# Side-chain substitutions in a minibinder against creatinine amidohydrolase

The starting design was a 63-residue minibinder that could not be placed with confidence on its target, creatinine amidohydrolase.

Target sequence: MHSFIPPQRFFPYLSWTDIDSMEDKENVVIVQPIGAIEQHGPHLPIAVDAAISLGVLGKALEKLPPEIPCYALPCLYYGKSNEHWGFPGTITLSANTLISVISEVAQSIYRSGFRKLILMNSHGGQPQIMDIVARDIHQKYQDFSLFPFLLGESLILLRNY

Starting binder sequence: EEVPVAADEVGQAATGPELDVIILLELLRNPKLWRQLAQNPNRATVGDYVYVYRDSDLYRRRR

This is the structural model for those sequences.
Amino acid sequence: MHSFIPPQRFFPYLSWTDIDSMEDKENVVIVQPIGAIEQHGPHLPIAVDAAISLGVLGKALEKLPPEIPCYALPCLYYGKSNEHWGFPGTITLSANTLISVISEVAQSIYRSGFRKLILMNSHGGQPQIMDIVARDIHQKYQDFSLFPFLLGESLILLRNY
Amino acid sequence: EEVPVAADEVGQAATGPELDVIILLELLRNPKLWRQLAQNPNRATVGDYVYVYRDSDLYRRRR
């Protein structure tokens, strides 16, 4: 799945010393893709949200001028999908658990010296969670800019590609 | 008048994953844009443009 991401922009490929020596971390943008594991009709895989998220991010990073510093985190595949409990294969976190996961990821990014984080959400059932996390983290760290970004109706348009 | 950023970039409305790529790329090129939108989602000013983020889409006009 992360093979869609240019390797030079994939955050987990950096060593701790690469991160420690990085200059101007306050201008570096970190992107957290967030998907879900849930049904998308009888013929699409349950990982569609994550696949769309990583494909969009990978394409944008390919087009981004190389002088603009930006790194992608690994995708969070497990979202809040409990509205799909009636379909086998659904994997869901509770709202409170997802808030905690994203908040702790954000806190870890902040502690590493970064100050710009995009929460790139591909699942329409959880945008309120991204808003809560962004507001709570900004209140705690007022120099930390979080932007929740919801991908549009990508599932319908994926069917047409 | 305000136009979708994607339509402005390609000269027509874009849809699907291509729309999302264009919006994401605009945000990545302009980090001040999304910081301003977080403070006021109906208006951000960057360079010659005023932006509005609504209904999961990004719009802009020249000022």

All structures and effects described here were predicted by a structural model and remain plausible but unverified.

## 1. V21→G/R29→A

The predicted effect of V21→G/R29→A was negative relative to the start. Both substitutions lay in the binder's second helix, and neither design had a reliable pose from which to read contacts. Glycine tends to destabilize helices, but its effect could not be separated from the loss of the arginine.

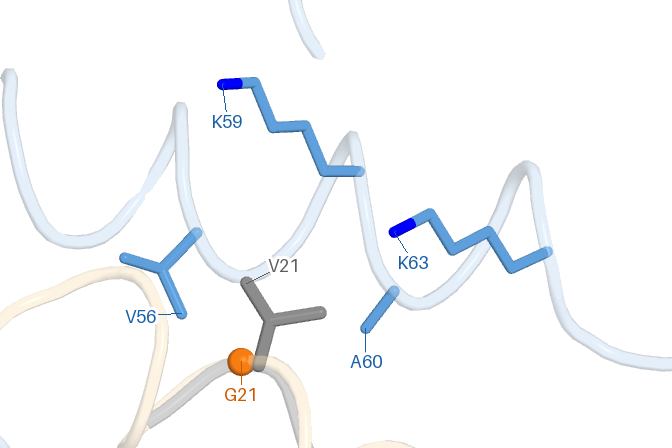
V21→G with target V56, K59, A60 and K63, showing the old side chain in gray, the new residue in orange and the target's residues in blue. Dashes in these pictures mark polar contacts in a single prediction; only those that persist from model to model count as bonds in the text.

## 2. L24→Q/Y53→L

Computed binding went down with L24→Q/Y53→L. The pair put a polar amide in the binder's second helix and removed an aromatic ring from its second strand. Either could have cost hydrophobic contact, but the placement remained too uncertain to tell.

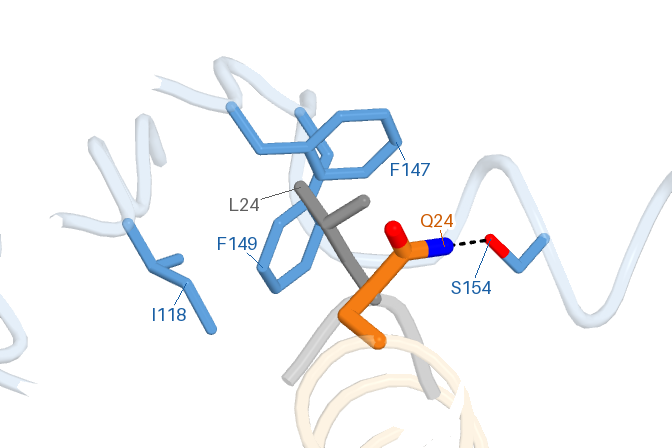
L24→Q with target I118, F147, F149 and S154.

## 3. L24→S

L24→S alone also reduced predicted binding. There was still no dependable pose, though the result suggested that small, polar serine lacked something leucine supplied, perhaps nonpolar bulk or helix stability.

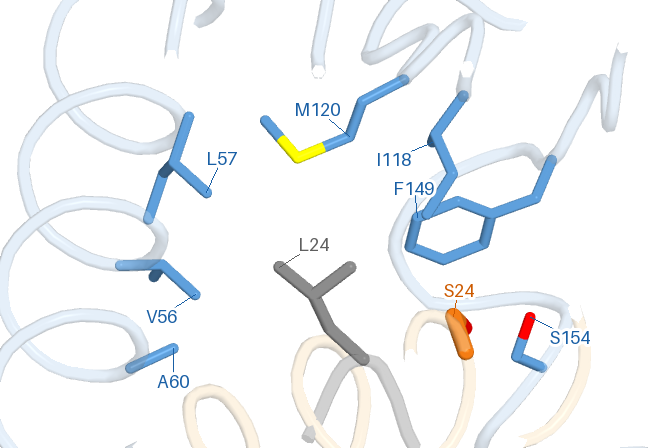
L24→S with target L57, A60, M120 and F149.

## 4. L24→P/R35→N

L24→P/R35→N, in the binder's second and third helices, had a negative predicted effect. No trustworthy contacts were available to explain it. Proline lacks the backbone NH used in helical hydrogen bonds, and asparagine is also a poor helix former, so either may have contributed.

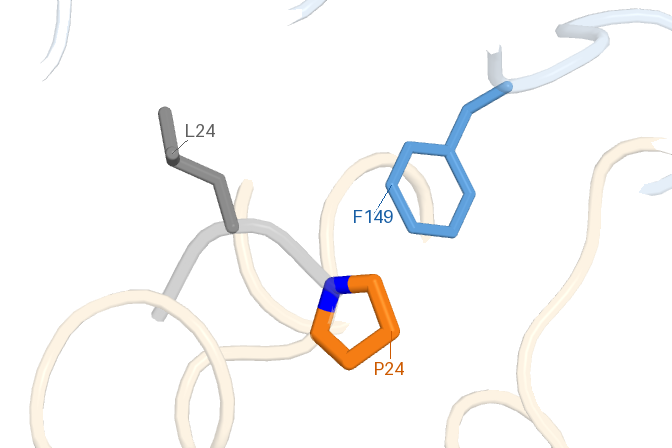
L24→P with target F149.

## 5. D20→A

With D20→A, computed binding fell below that of the start. Alanine usually suits a helix, so the aspartate in the binder's second helix may have had a specific role, although the unresolved pose could not reveal one.

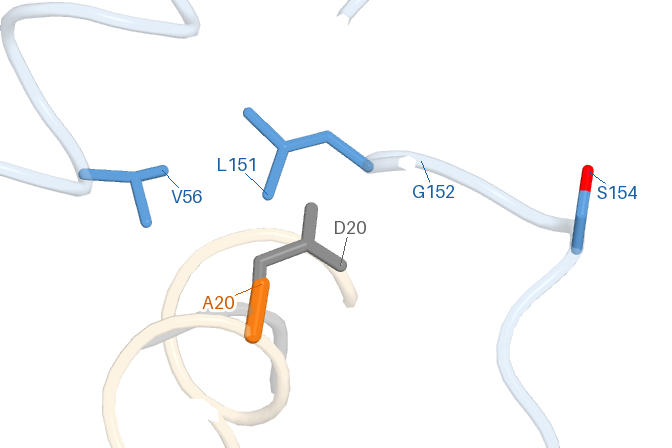
D20→A with target V56, L151, G152 and S154.

## 6. W34→V

W34→V greatly improved predicted binding and gave the best design so far. The binder now took a defined pose, with V34 in its third helix resting against I118 on a target strand. Compact valine probably let the helix settle onto this hydrophobic surface more easily than bulky tryptophan did.

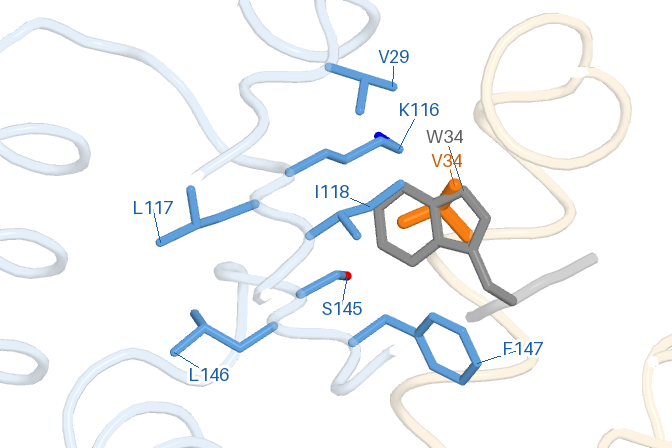
W34→V with target V29, K116, I118 and F147.

## 7. R35→E

Computed binding went up again with R35→E, which was carried forward alongside V34. The arginine in the binder's third helix had only grazed target K116 and S145, whereas glutamate lay against K116 and formed a salt bridge with it. Replacing a like charge with an opposite one beside this lysine likely explained the gain.

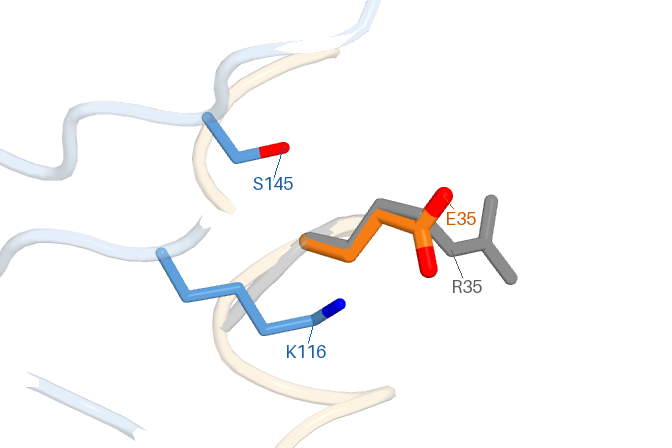
R35→E with target K116 and S145.

## 8. D20→A/E35→R

The modelled interface deteriorated sharply with D20→A/E35→R, and the binder lost its defined pose. Binder D20 had touched target V56 and L151 and hydrogen-bonded to the backbone of G152, while binder E35 had paired with target K116.

The design from trial 6 held a pose with R35 and differed from this variant only at position 20. That implicated D20 as an anchor, probably through its hydrogen bond.

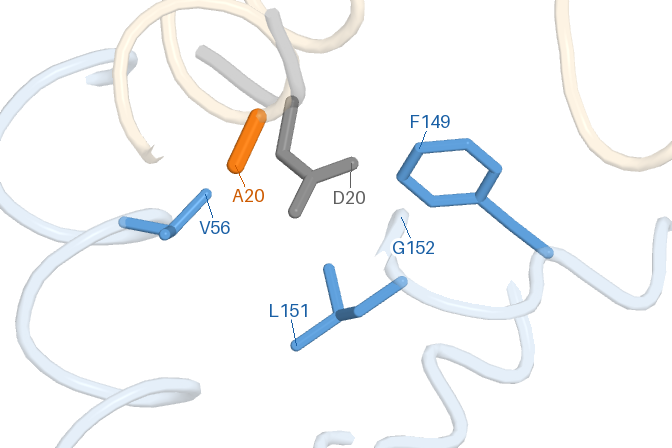
D20→A with target V56, F149, L151 and G152.

## 9. S56→V

Predicted binding was reduced by S56→V. The serine, in a binder loop, had brushed target L150, but valine found no lasting contact and the pose shifted. Binder I23, L24 and L28 gained contacts with target L155, V56 and L61, respectively, while binder P31 left target V29. The added packing apparently did not make up for the rearrangement.

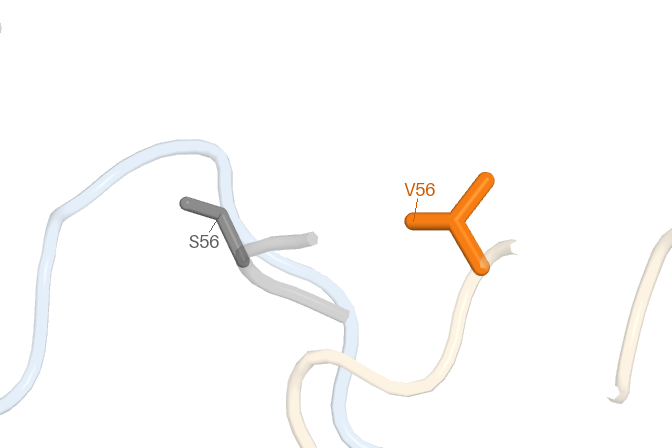
S56→V, with no target residue near enough to be drawn.

## 10. L24→F

L24→F lowered computed binding. Leucine had nestled among target L57, A60, M120 and F149. Phenylalanine kept these partners and also reached target V31 and I118, but binder L27 lost its own contact with I118. The ring may have crowded its neighbor. Together with the serine result, this suggested a site suited to a medium-sized hydrophobic side chain.

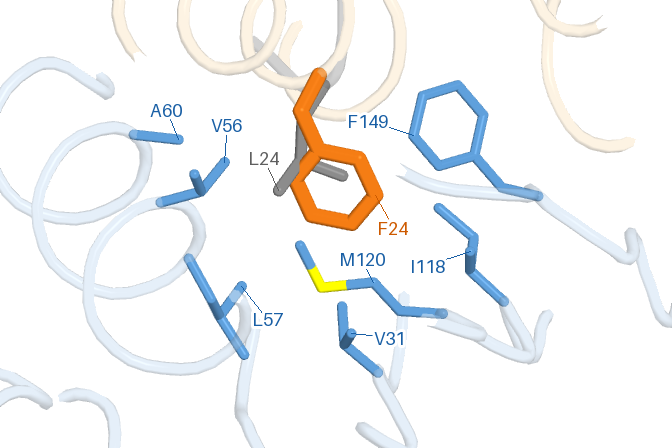
L24→F with target V31, L57, A60, I118, M120 and F149.

## 11. Y53→I

For Y53→I, the predicted effect was negative. From the binder's second strand, tyrosine had lain against target F147 and F149 and hydrogen-bonded to the backbone of L150. Isoleucine maintained no contact, presumably because it lacked the ring's reach and the hydroxyl. The leucine in trial 2 lacked both as well.

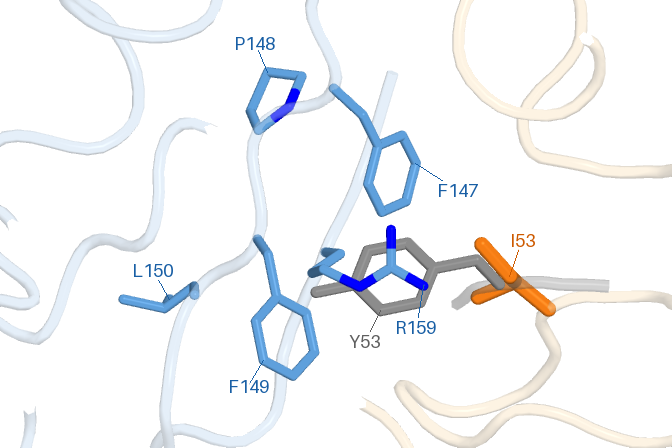
Y53→I with target F147, F149 and L150.

## 12. V21→I/D55→G

Predicted binding was essentially unchanged by V21→I/D55→G, and the pair was not kept. Isoleucine met the same residues of a target helix as valine: V56, K59, A60 and K63. Binder loop position 55 had no persistent target contact in either form. Binder S56 gained packing against target L150, without evident net benefit.

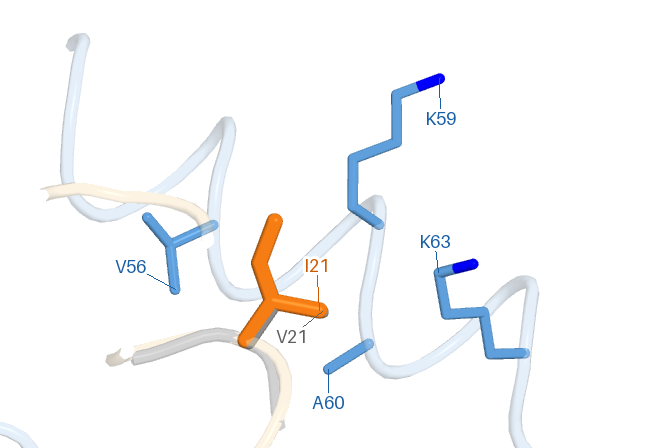
V21→I with target V56, K59, A60 and K63.

## 13. V21→E

V21→E also left computed binding about level, so valine stayed. Glutamate gave up target V56, retained K59, A60 and K63, and formed a salt bridge with K63. Binder L25 and L28 picked up target A60 and L61, respectively. The lost contact and the cost of partly desolvating a charge may have offset these gains.

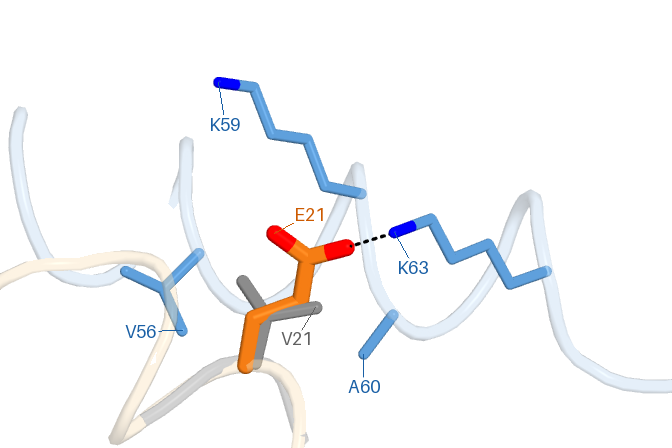
V21→E with target V56, K59, A60 and K63.

## 14. R29→W

R29→W had a strongly negative predicted effect, leaving the binder without a reliable placement. The arginine in its second helix had only skimmed target L64 and I68, so the contacts did not explain so large a drop. Tryptophan may have been too bulky for this edge of the interface.

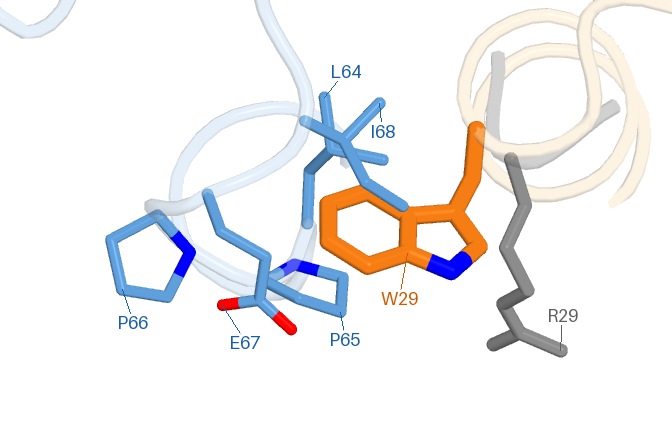
R29→W with target L64, P65, P66, E67 and I68.

## 15. L19→A/P41→D

The modelled interface improved with L19→A/P41→D, and both substitutions joined the best design so far. Neither position 19, in the binder's second helix, nor position 41, in a loop, held a stable target contact before or after.

Elsewhere, binder Q39 gained packing against target H138 and a hydrogen bond to S145, and binder S56 settled against target L150. The benefit was therefore probably indirect, and it could not be assigned to either substitution alone.

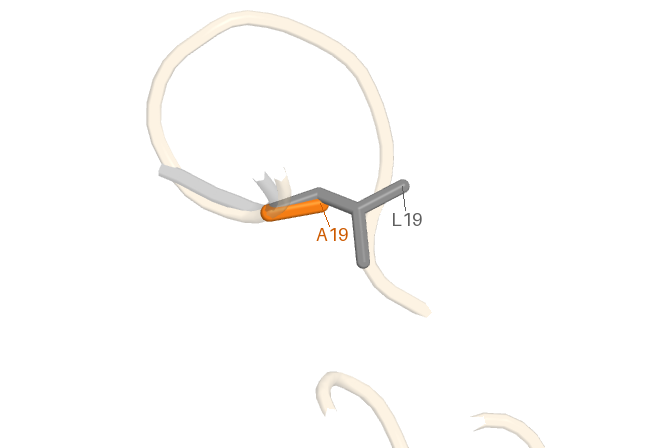
L19→A, with no target residue within drawing range.

## 16. T15→L/V34→W

Computed binding went down with T15→L/V34→W. In a binder loop, leucine lightly touched target L158, where threonine had had no regular partner. Tryptophan kept valine's contact with target I118 and added V29, K116, S145, L146 and F147.

Binder R29 gained contact with target I68, and binder E35 with target S145, including a hydrogen bond. However, binder L27, P31 and A38 lost target I118, N27 and S145, respectively. Tryptophan seemed to displace its neighbors, in keeping with trial 6, although a contribution from L15 could not be excluded.

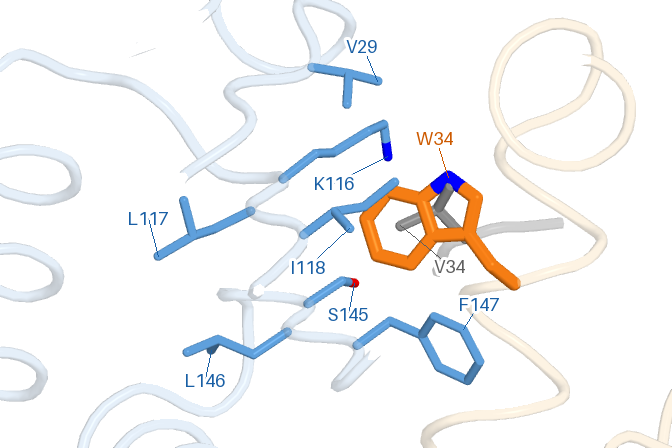
V34→W with target V29, K116, I118, S145, L146 and F147.

## The final design and what the predictions favor

The best design overall came from trial 15 and carried L19→A/W34→V/R35→E/P41→D. Its predicted binding was greatly improved over the start, and its interface was modelled with confidence.

Final binder sequence: EEVPVAADEVGQAATGPEADVIILLELLRNPKLVEQLAQNDNRATVGDYVYVYRDSDLYRRRR

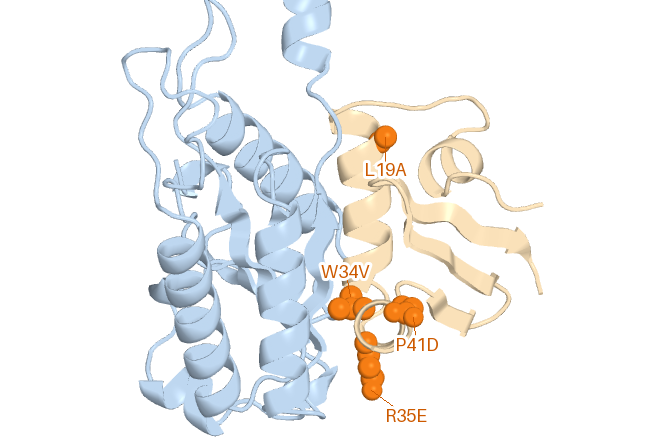
The final complex, with the target in pale blue, the binder in pale orange and the side chains that differ from the start as orange spheres.

Two binder helices and a strand carried most of the modelled interface. In the second helix, V21, I23, L24, L25, L27 and L28 covered a largely hydrophobic surface running from the target helix around A60 to the strands bearing I118, F147 and F149. In the binder's third helix, P31, V34, L37 and A38 extended this cover, and Y53 joined from the strand.

The predictions favor moderately sized hydrophobic side chains at the binder's center, with leucine at 24 and valine at 34, plus tyrosine at 53 for aromatic packing and a hydrogen bond. Around them, they favor matched polar groups: aspartate at 20 for the backbone of target G152, and glutamate at 35 for target K116. Binder position 21 appears to accept valine, isoleucine or glutamate, while A19 and D41 are supported only as a pair.

They disfavor large rings at binder positions 24, 29 and 34, serine at 24, arginine at 35, valine at 56, and the removal of D20 or Y53. A larger side chain that touches more of this target can still lower predicted binding, so its neighbors' contacts deserve as much attention as its own.